Nanobody edits against a STAS domain protein from a Solirubrobacterales bacterium

The target was a STAS domain-containing protein from a Solirubrobacterales bacterium, and the sequence used may be one domain of it. The site was a mostly helical surface with a loop methionine, mixing small and hydrophobic side chains with a few charged ones. All structures and outcomes here are computational predictions, not measurements, so experiments might show different effects on binding.

Target sequence: MSLADVQITLVPNAVIARVTGEVDMSNAEDVGATVIKATPTEAQGVVLDLSGVEYLDSAGIYVIYGMRSSLQARGQTLILVIPPASPVHDSLRLAGAERPGEVAEAVDEAVAIFDSAPPPGA

Starting nanobody (117 residues): EVQLVESGGGLVQTGGSLRLSCTASGSILSFVLMGWYRQVPGTQYELVAGIFIDGGTFYEDSVKGRFTISRDNAKNTLYLQMNSLKPEDTGMYYCAGLDLDTWDMSWGQGTQVTVSS

Computed backbone of the complex, before any changes:
Amino acid sequence: MSLADVQITLVPNAVIARVTGEVDMSNAEDVGATVIKATPTEAQGVVLDLSGVEYLDSAGIYVIYGMRSSLQARGQTLILVIPPASPVHDSLRLAGAERPGEVAEAVDEAVAIFDSAPPPGA
Amino acid sequence: EVQLVESGGGLVQTGGSLRLSCTASGSILSFVLMGWYRQVPGTQYELVAGIFIDGGTFYEDSVKGRFTISRDNAKNTLYLQMNSLKPEDTGMYYCAGLDLDTWDMSWGQGTQVTVSS
């Protein structure tokens, strides 16, 4: 039983994946797999919305790195949504890790990045 | 379709050491995550240690400080060094890899580790 939920929303150029709750070694792989398997190959990328995440340990951070690697292999981009007051910032600091992707403060900001980008390929 | 084959299990006394190996039929960089799982018969699989494609490692709490996961990308081999073994470490140990593209899991056949008191 996961302590986290993932809600997937498809928009024209991207997938919005909203994660809520606590992400740790017990559920991080399942969170990542849910997002990756839900992302169409024609999407420009994923907006990973972490605004509802209350806890994220080093295993969760490394799964996010893995998601970035998998998306990059498809030519897709990962954007993280981390509001300024989010405890996720503390988790990144405590883990001593680089941020595992481009960061926006709100979902609308992240989606706008994909709306302004040219389509992949061509 | 990358196949995984474990070796290095056996019988060992409490306090002893074993080194498990997992050799892949192709590049281990085809996995976003590789790891070692263990199972005592009749129980669920337990993830013991993992290594991500970027090199990050993590460990289940009961093995931290005693077990070390590592890999040799040129030999397509994953390792688990197990020190200070305890009877509760007894079980079947499986190498597993999570495919970079599909996030489907590939499993080896397992290697038995038995720690006598």

Numbering runs sequentially along each chain and follows no antibody scheme. At the start, the binder's CDR3 lay across the target's helices, CDR1 met target G66, and CDR2 rested against target M25, Y62 and V63. In the framework, binder Y37 hydrogen-bonded to target E29. Each variant was made from the baseline, meaning the best design so far, and compared with it.

The first variant combined Y to R at position 59, L to F at position 98 and D to E at position 104. It ranked far worse, and the model could not place it confidently. Binder Y59 had only grazed target M25, while CDR3's L98 had packed on target E29 and D104 had formed a salt bridge with target K37. A bulkier ring or a longer acid might have disturbed that fit, but no single edit could be blamed.

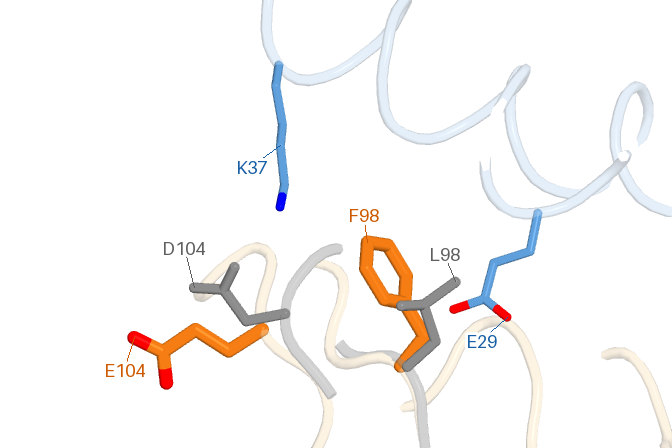
L to F at position 98 and D to E at position 104 near target E29 and K37, overlaid on the earlier pose, with old side chains gray, new ones orange and target residues blue. Only one of the repeated predictions is pictured each time, with dashes for its possible hydrogen bonds; the discussion ignores those that don't recur across predictions.

Changing W to H at position 103 was predicted to be severely damaging. This CDR3 tryptophan had lain against target G32, A33, I36, V63, G66, M67 and S70, and had hydrogen-bonded to S70. With histidine there was no reliable pose. Glycines and alanines leave room on a helix surface for a broad ring, and the smaller, more polar histidine probably could not fill it.

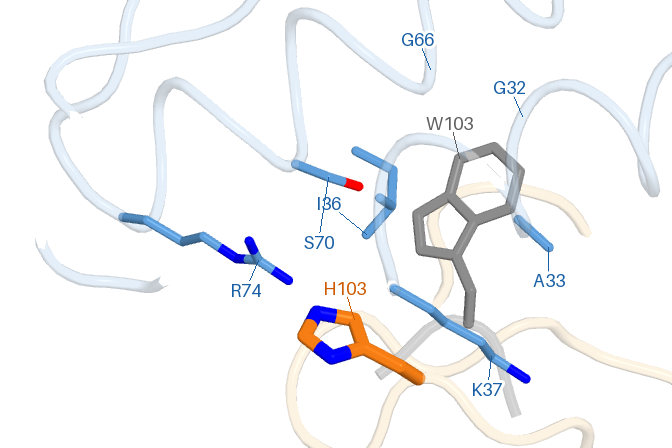
W to H at position 103, overlaid on the earlier pose, with target G32, A33, I36, G66 and S70.

For V to S at position 32, in CDR1, the predicted effect was strongly negative. Valine had packed on target G66, and the serine variant had no dependable placement. Glycine offers no side chain for a hydroxyl to pair with, so a nonpolar cover likely suited that spot better.

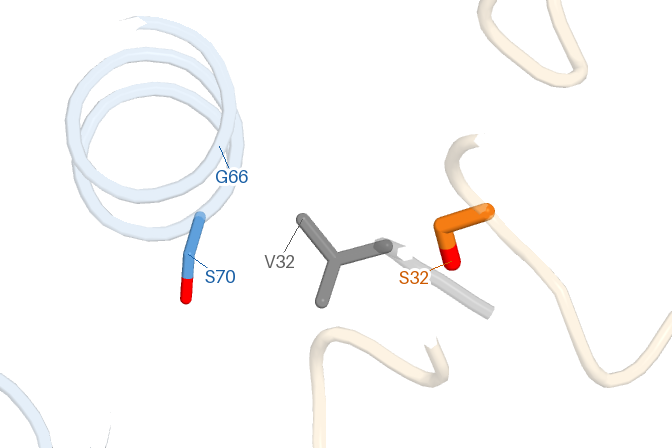
V to S at position 32, with target G66 and S70.

D to R at position 54, in CDR2, ranked much lower. The aspartate had been only just within reach of target Y65 and R68, yet replacing it left the binding mode uncertain. A long, positive side chain near R68 may have been repelled.

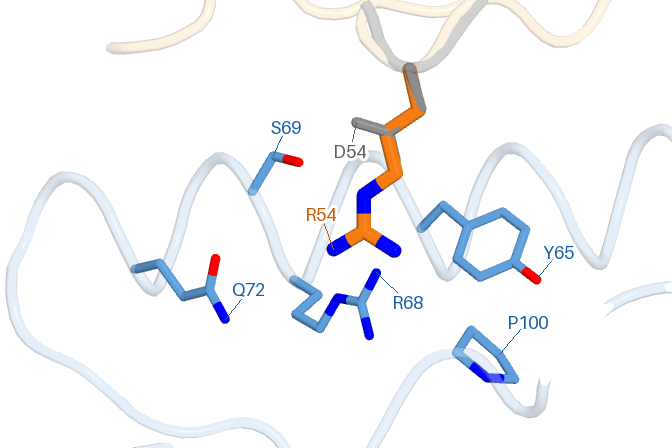
D to R at position 54, overlaid on the earlier pose, with target Y65, R68 and S69.

T to V at position 57 was predicted to be tolerated, ranking about level with the baseline. Both side chains, which are similar in shape, merely brushed target Y62, so the hydroxyl at this CDR2 position seemed to contribute little. The edit was not kept.

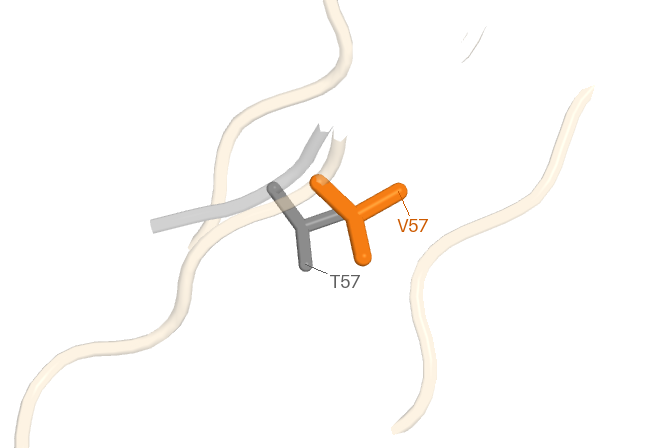
T to V at position 57, with no target residue close enough to be drawn.

Together, G to T at position 56, T to L at position 57 and L to A at position 98 were predicted to diminish binding sharply. The two CDR2 residues had hardly touched target Y62, whereas binder L98 had packed on target E29. No trustworthy complex emerged. Lost packing or the loss of a flexible glycine could each have contributed.

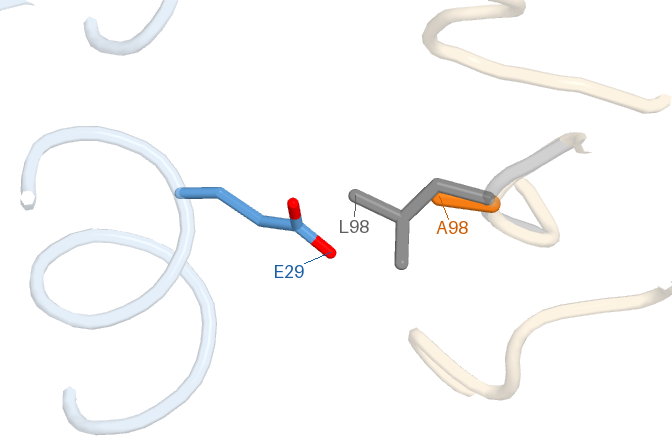
L to A at position 98, overlaid on the earlier pose, with target E29.

F to V at position 52, in CDR2, ranked better and became the baseline. Phenylalanine had packed on target Y62 and V63, while valine kept only Y62. The contacts alone did not explain the gain, though a smaller hydrophobic group may have let the binder settle more comfortably against the helix.

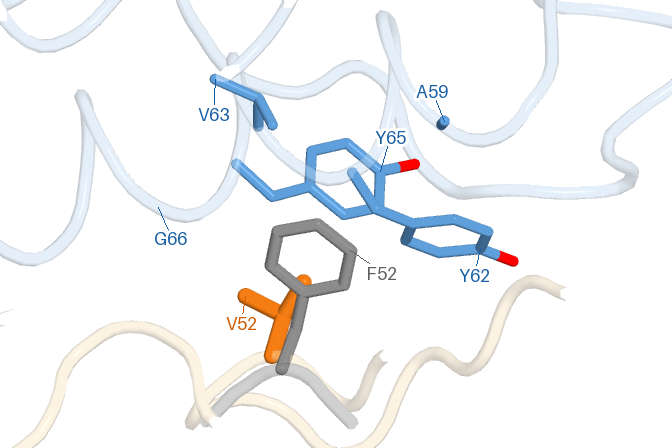
F to V at position 52, with target Y62, V63, Y65 and G66.

On that baseline, D to L at position 101 was predicted to be highly damaging. This CDR3 aspartate had a backbone hydrogen bond to target R74 in the starting design, but by now only skimmed target I36. So slight a contact could not account for the leucine variant's lack of a credible pose.

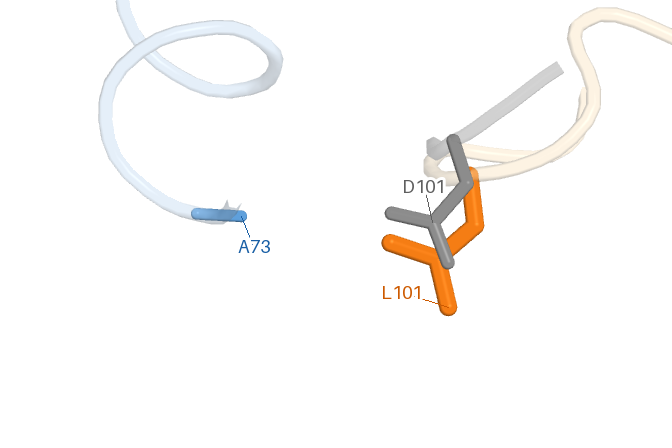
D to L at position 101, overlaid on the earlier pose, with target A73.

W to F at position 103 ranked far below the baseline. The tryptophan had still spanned the patch from target G32 and I36 to M67 and S70, and with phenylalanine the model found no convincing arrangement. Phenylalanine is smaller and cannot donate a side-chain hydrogen bond. Taken with histidine, this suggested that the site needed the full indole ring.

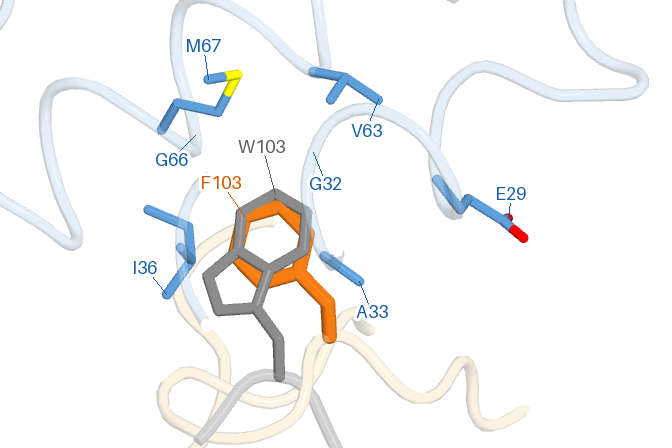
W to F at position 103, with target G32, A33, I36, V63, G66 and M67.

The predicted effect of V to L at position 32 was heavily negative. Valine's packing on target G66 gave way to an unresolved pose, although leucine is also hydrophobic. The space against the helix was probably too tight for the longer side chain.

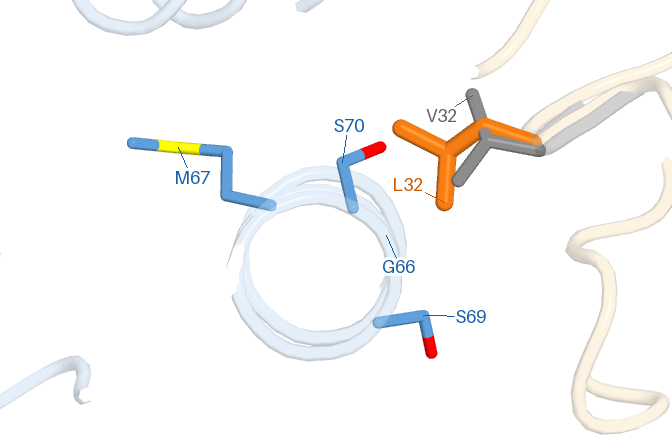
V to L at position 32, overlaid on the earlier pose, with target G66, S69 and S70.

D to W at position 101 was predicted to diminish binding greatly. The aspartate's only contact had been its faint one with target I36, and the variant could not be positioned with confidence. As both leucine and tryptophan fared badly, the acid may have mattered for loop shape or for its charge near target R74.

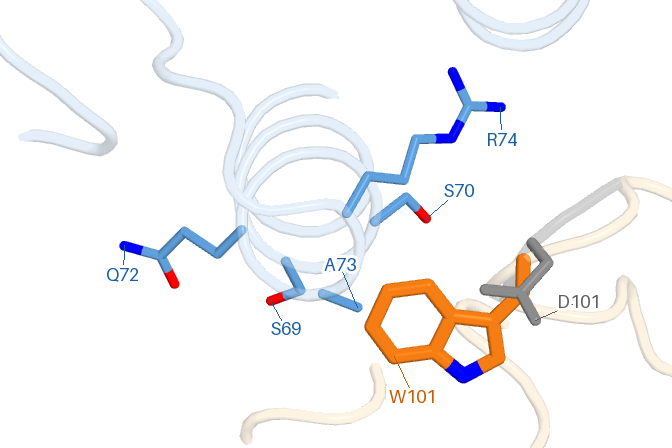
D to W at position 101, overlaid on the earlier pose, with target S70, A73 and R74.

With L to Y at position 33, in CDR1, the design ranked much worse. Leucine had made only glancing contact with target E29 and V63, and tyrosine left no reliable pose. Those contacts explained little, but a large ring may have crowded the interface.

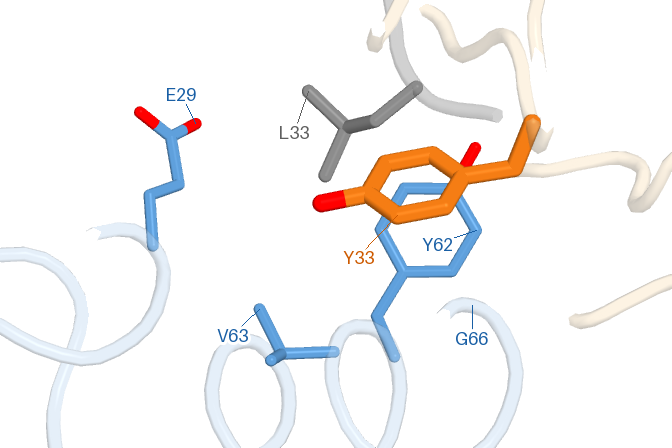
L to Y at position 33, with target E29, Y62, V63 and G66.

The combination of I to L at position 53, F to W at position 58 and M to H at position 105 was predicted to boost binding, and it became the baseline. In CDR2, W58 kept the phenylalanine's packing on target M25, A59 and Y62, and added packing and a hydrogen bond with target S58. In CDR3, H105 hydrogen-bonded to target E29, which methionine had scarcely reached. Binder L53 lost isoleucine's light touch on target S69. Elsewhere, binder L100 gained packing on target A73, and binder W103 stopped packing on target S70. The new hydrogen bonds were plausible sources of the gain, though neither was tested alone.

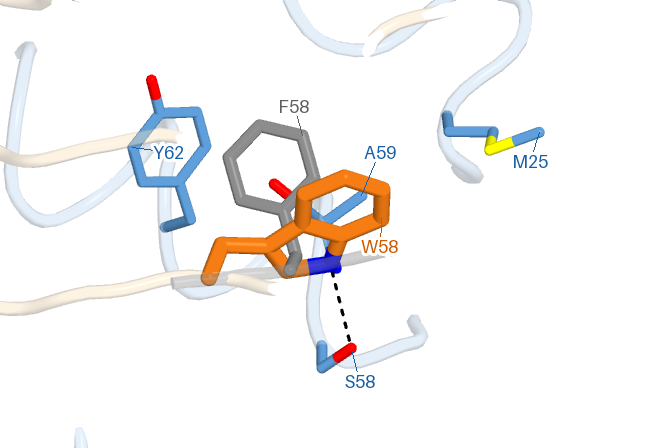
F to W at position 58, with target M25, S58, A59 and Y62.

L to D at position 33, D to S at position 54 and L to V at position 100 together ranked far lower, with no settled pose. In this baseline, binder L33 packed on target Y62 and G66, and binder D54 hydrogen-bonded to target S69. CDR3's L100 packed on target S70 and A73, with a backbone hydrogen bond to S70. Burying a charge at position 33 looked costly, but the other edits also put contacts at risk.

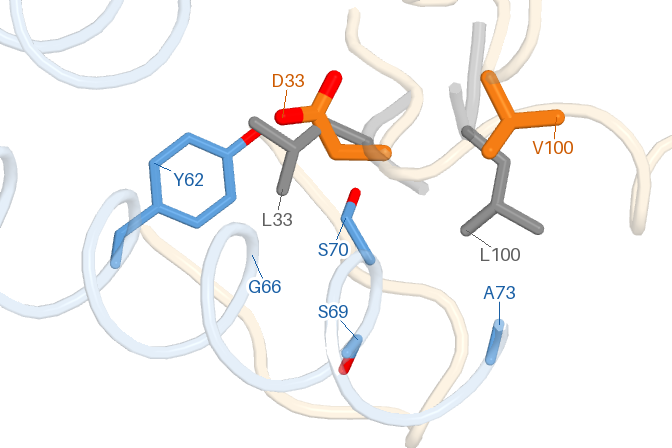
L to D at position 33 and L to V at position 100, overlaid on the earlier pose, with target Y62, G66, S70 and A73.

L to I at position 53, a return to the starting residue, was predicted to be advantageous and was carried forward. Leucine had held no consistent target contact, and isoleucine just reached target S69. That hardly explained the gain, so its branching may instead have supported CDR2's shape. The earlier improvement therefore seemed to have come from position 58, position 105 or both.

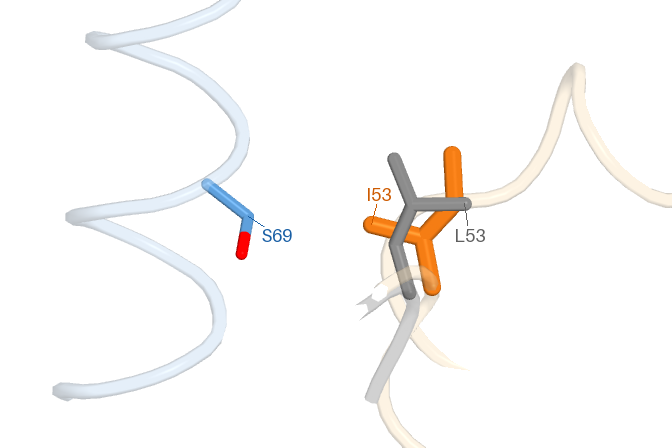
L to I at position 53, with target S69.

A variant with I to R at position 51, D to M at position 54 and L to F at position 100 was predicted to be very damaging. Binder I51 had been marginal to target Y62, but binder D54 now had a salt bridge with target R68, and binder L100 still sat on target S70 and A73. The model gave no firm placement. Methionine could not have kept the salt bridge, although that was only one possible cause.

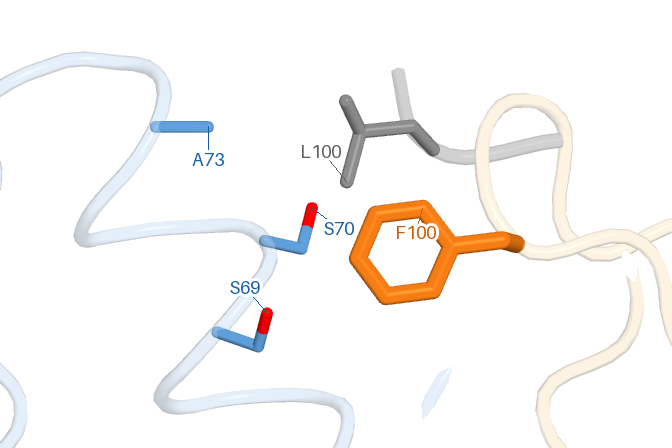
L to F at position 100, with target S69, S70 and A73.

V to H at position 32 ranked far worse. Valine by then nestled against target G66, S69 and S70, and with histidine the pose was uncertain. Being both larger and more polar, histidine combined the likely drawbacks of leucine and serine.

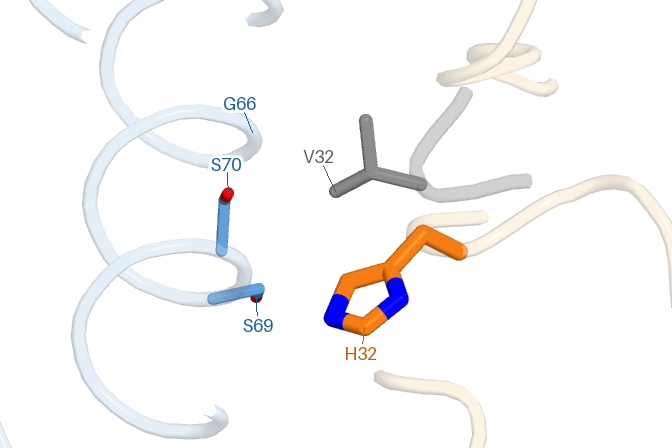
V to H at position 32, with target G66, S69 and S70.

For V to D at position 52, W to F at position 58 and D to N at position 101, the predicted effect was strongly negative. Binder V52 had packed on target Y62 and Y65, whereas aspartate only grazed Y65. Binder F58 kept target Y62 but lost the packing on S58 and A59 and the hydrogen bond to S58. Binder N101 only brushed target I36 and R74, where aspartate had made a backbone hydrogen bond to R74. Binder W103 regained packing on target S70, but binder D54 lost its salt bridge with target R68. The losses were spread too widely to assign to one edit.

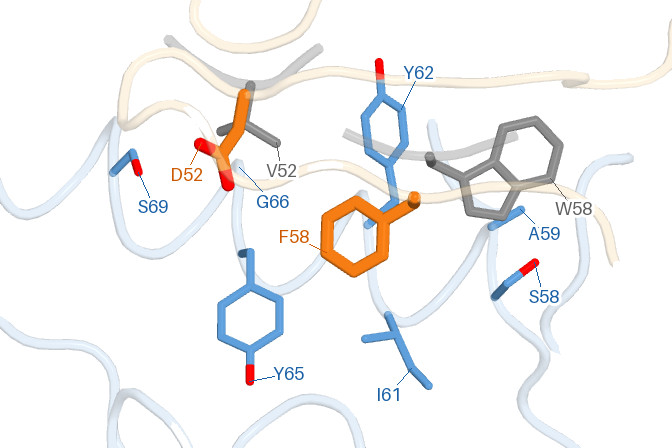
W to F at position 58 and V to D at position 52, with target S58, A59, Y62 and Y65.

V to T at position 32, L to I at position 33 and L to V at position 100 were jointly predicted to diminish binding markedly. The original residues had covered the target helix at Y62, G66, S69, S70 and A73, and the variant had no dependable pose. Each edit looked conservative, but added polarity and altered branching may together have spoiled a close fit.

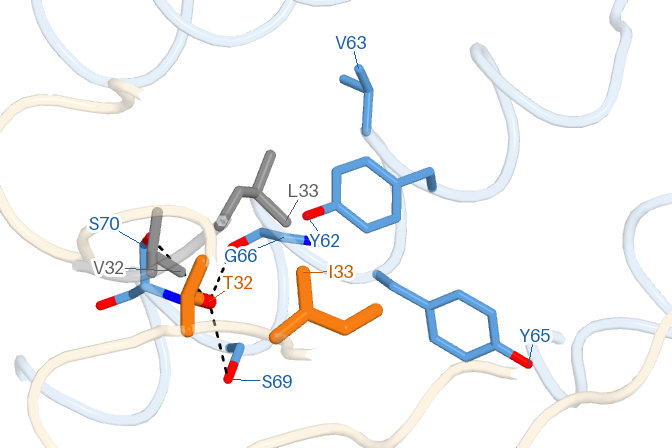
V to T at position 32 and L to I at position 33, with target Y62, G66, S69 and S70.

The best design overall was the baseline reached by restoring I53. It differed from the start by F to V at position 52, F to W at position 58 and M to H at position 105. It ranked far higher than the start, and its predicted interface was confident.

Final nanobody: EVQLVESGGGLVQTGGSLRLSCTASGSILSFVLMGWYRQVPGTQYELVAGIVIDGGTWYEDSVKGRFTISRDNAKNTLYLQMNSLKPEDTGMYYCAGLDLDTWDHSWGQGTQVTVSS

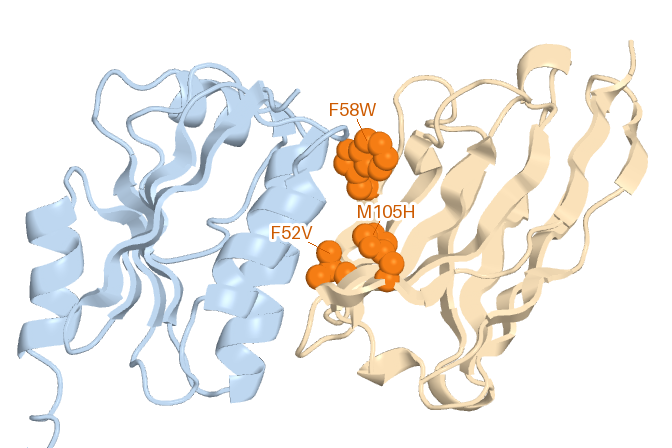
The final complex, with the target pale blue, the binder pale orange and the side chains that differ from the start as orange spheres.

For this target, the predictions favored close nonpolar packing on the helices. That meant tryptophan at binder position 103 across target G32, A33, I36, V63, G66 and M67, with a hydrogen bond to S70, and compact valines at binder position 32 over target G66 and position 52 against target Y62 and Y65. Binder leucines at 33, 47, 98 and 100 completed the packing, and isoleucine was preferred to leucine at 53.

The favored polar contacts joined binder W58 to target S58, binder Y37 and H105 to target E29, and the binder's D101 backbone to target R74. Binder D54 and D104 supplied acids for target R68 and K37. Several of these were never tested individually. The predictions argued most clearly against a smaller ring at binder position 103, a larger or polar residue at 32, tyrosine at 33, arginine at 54 and bulky hydrophobic residues at 101.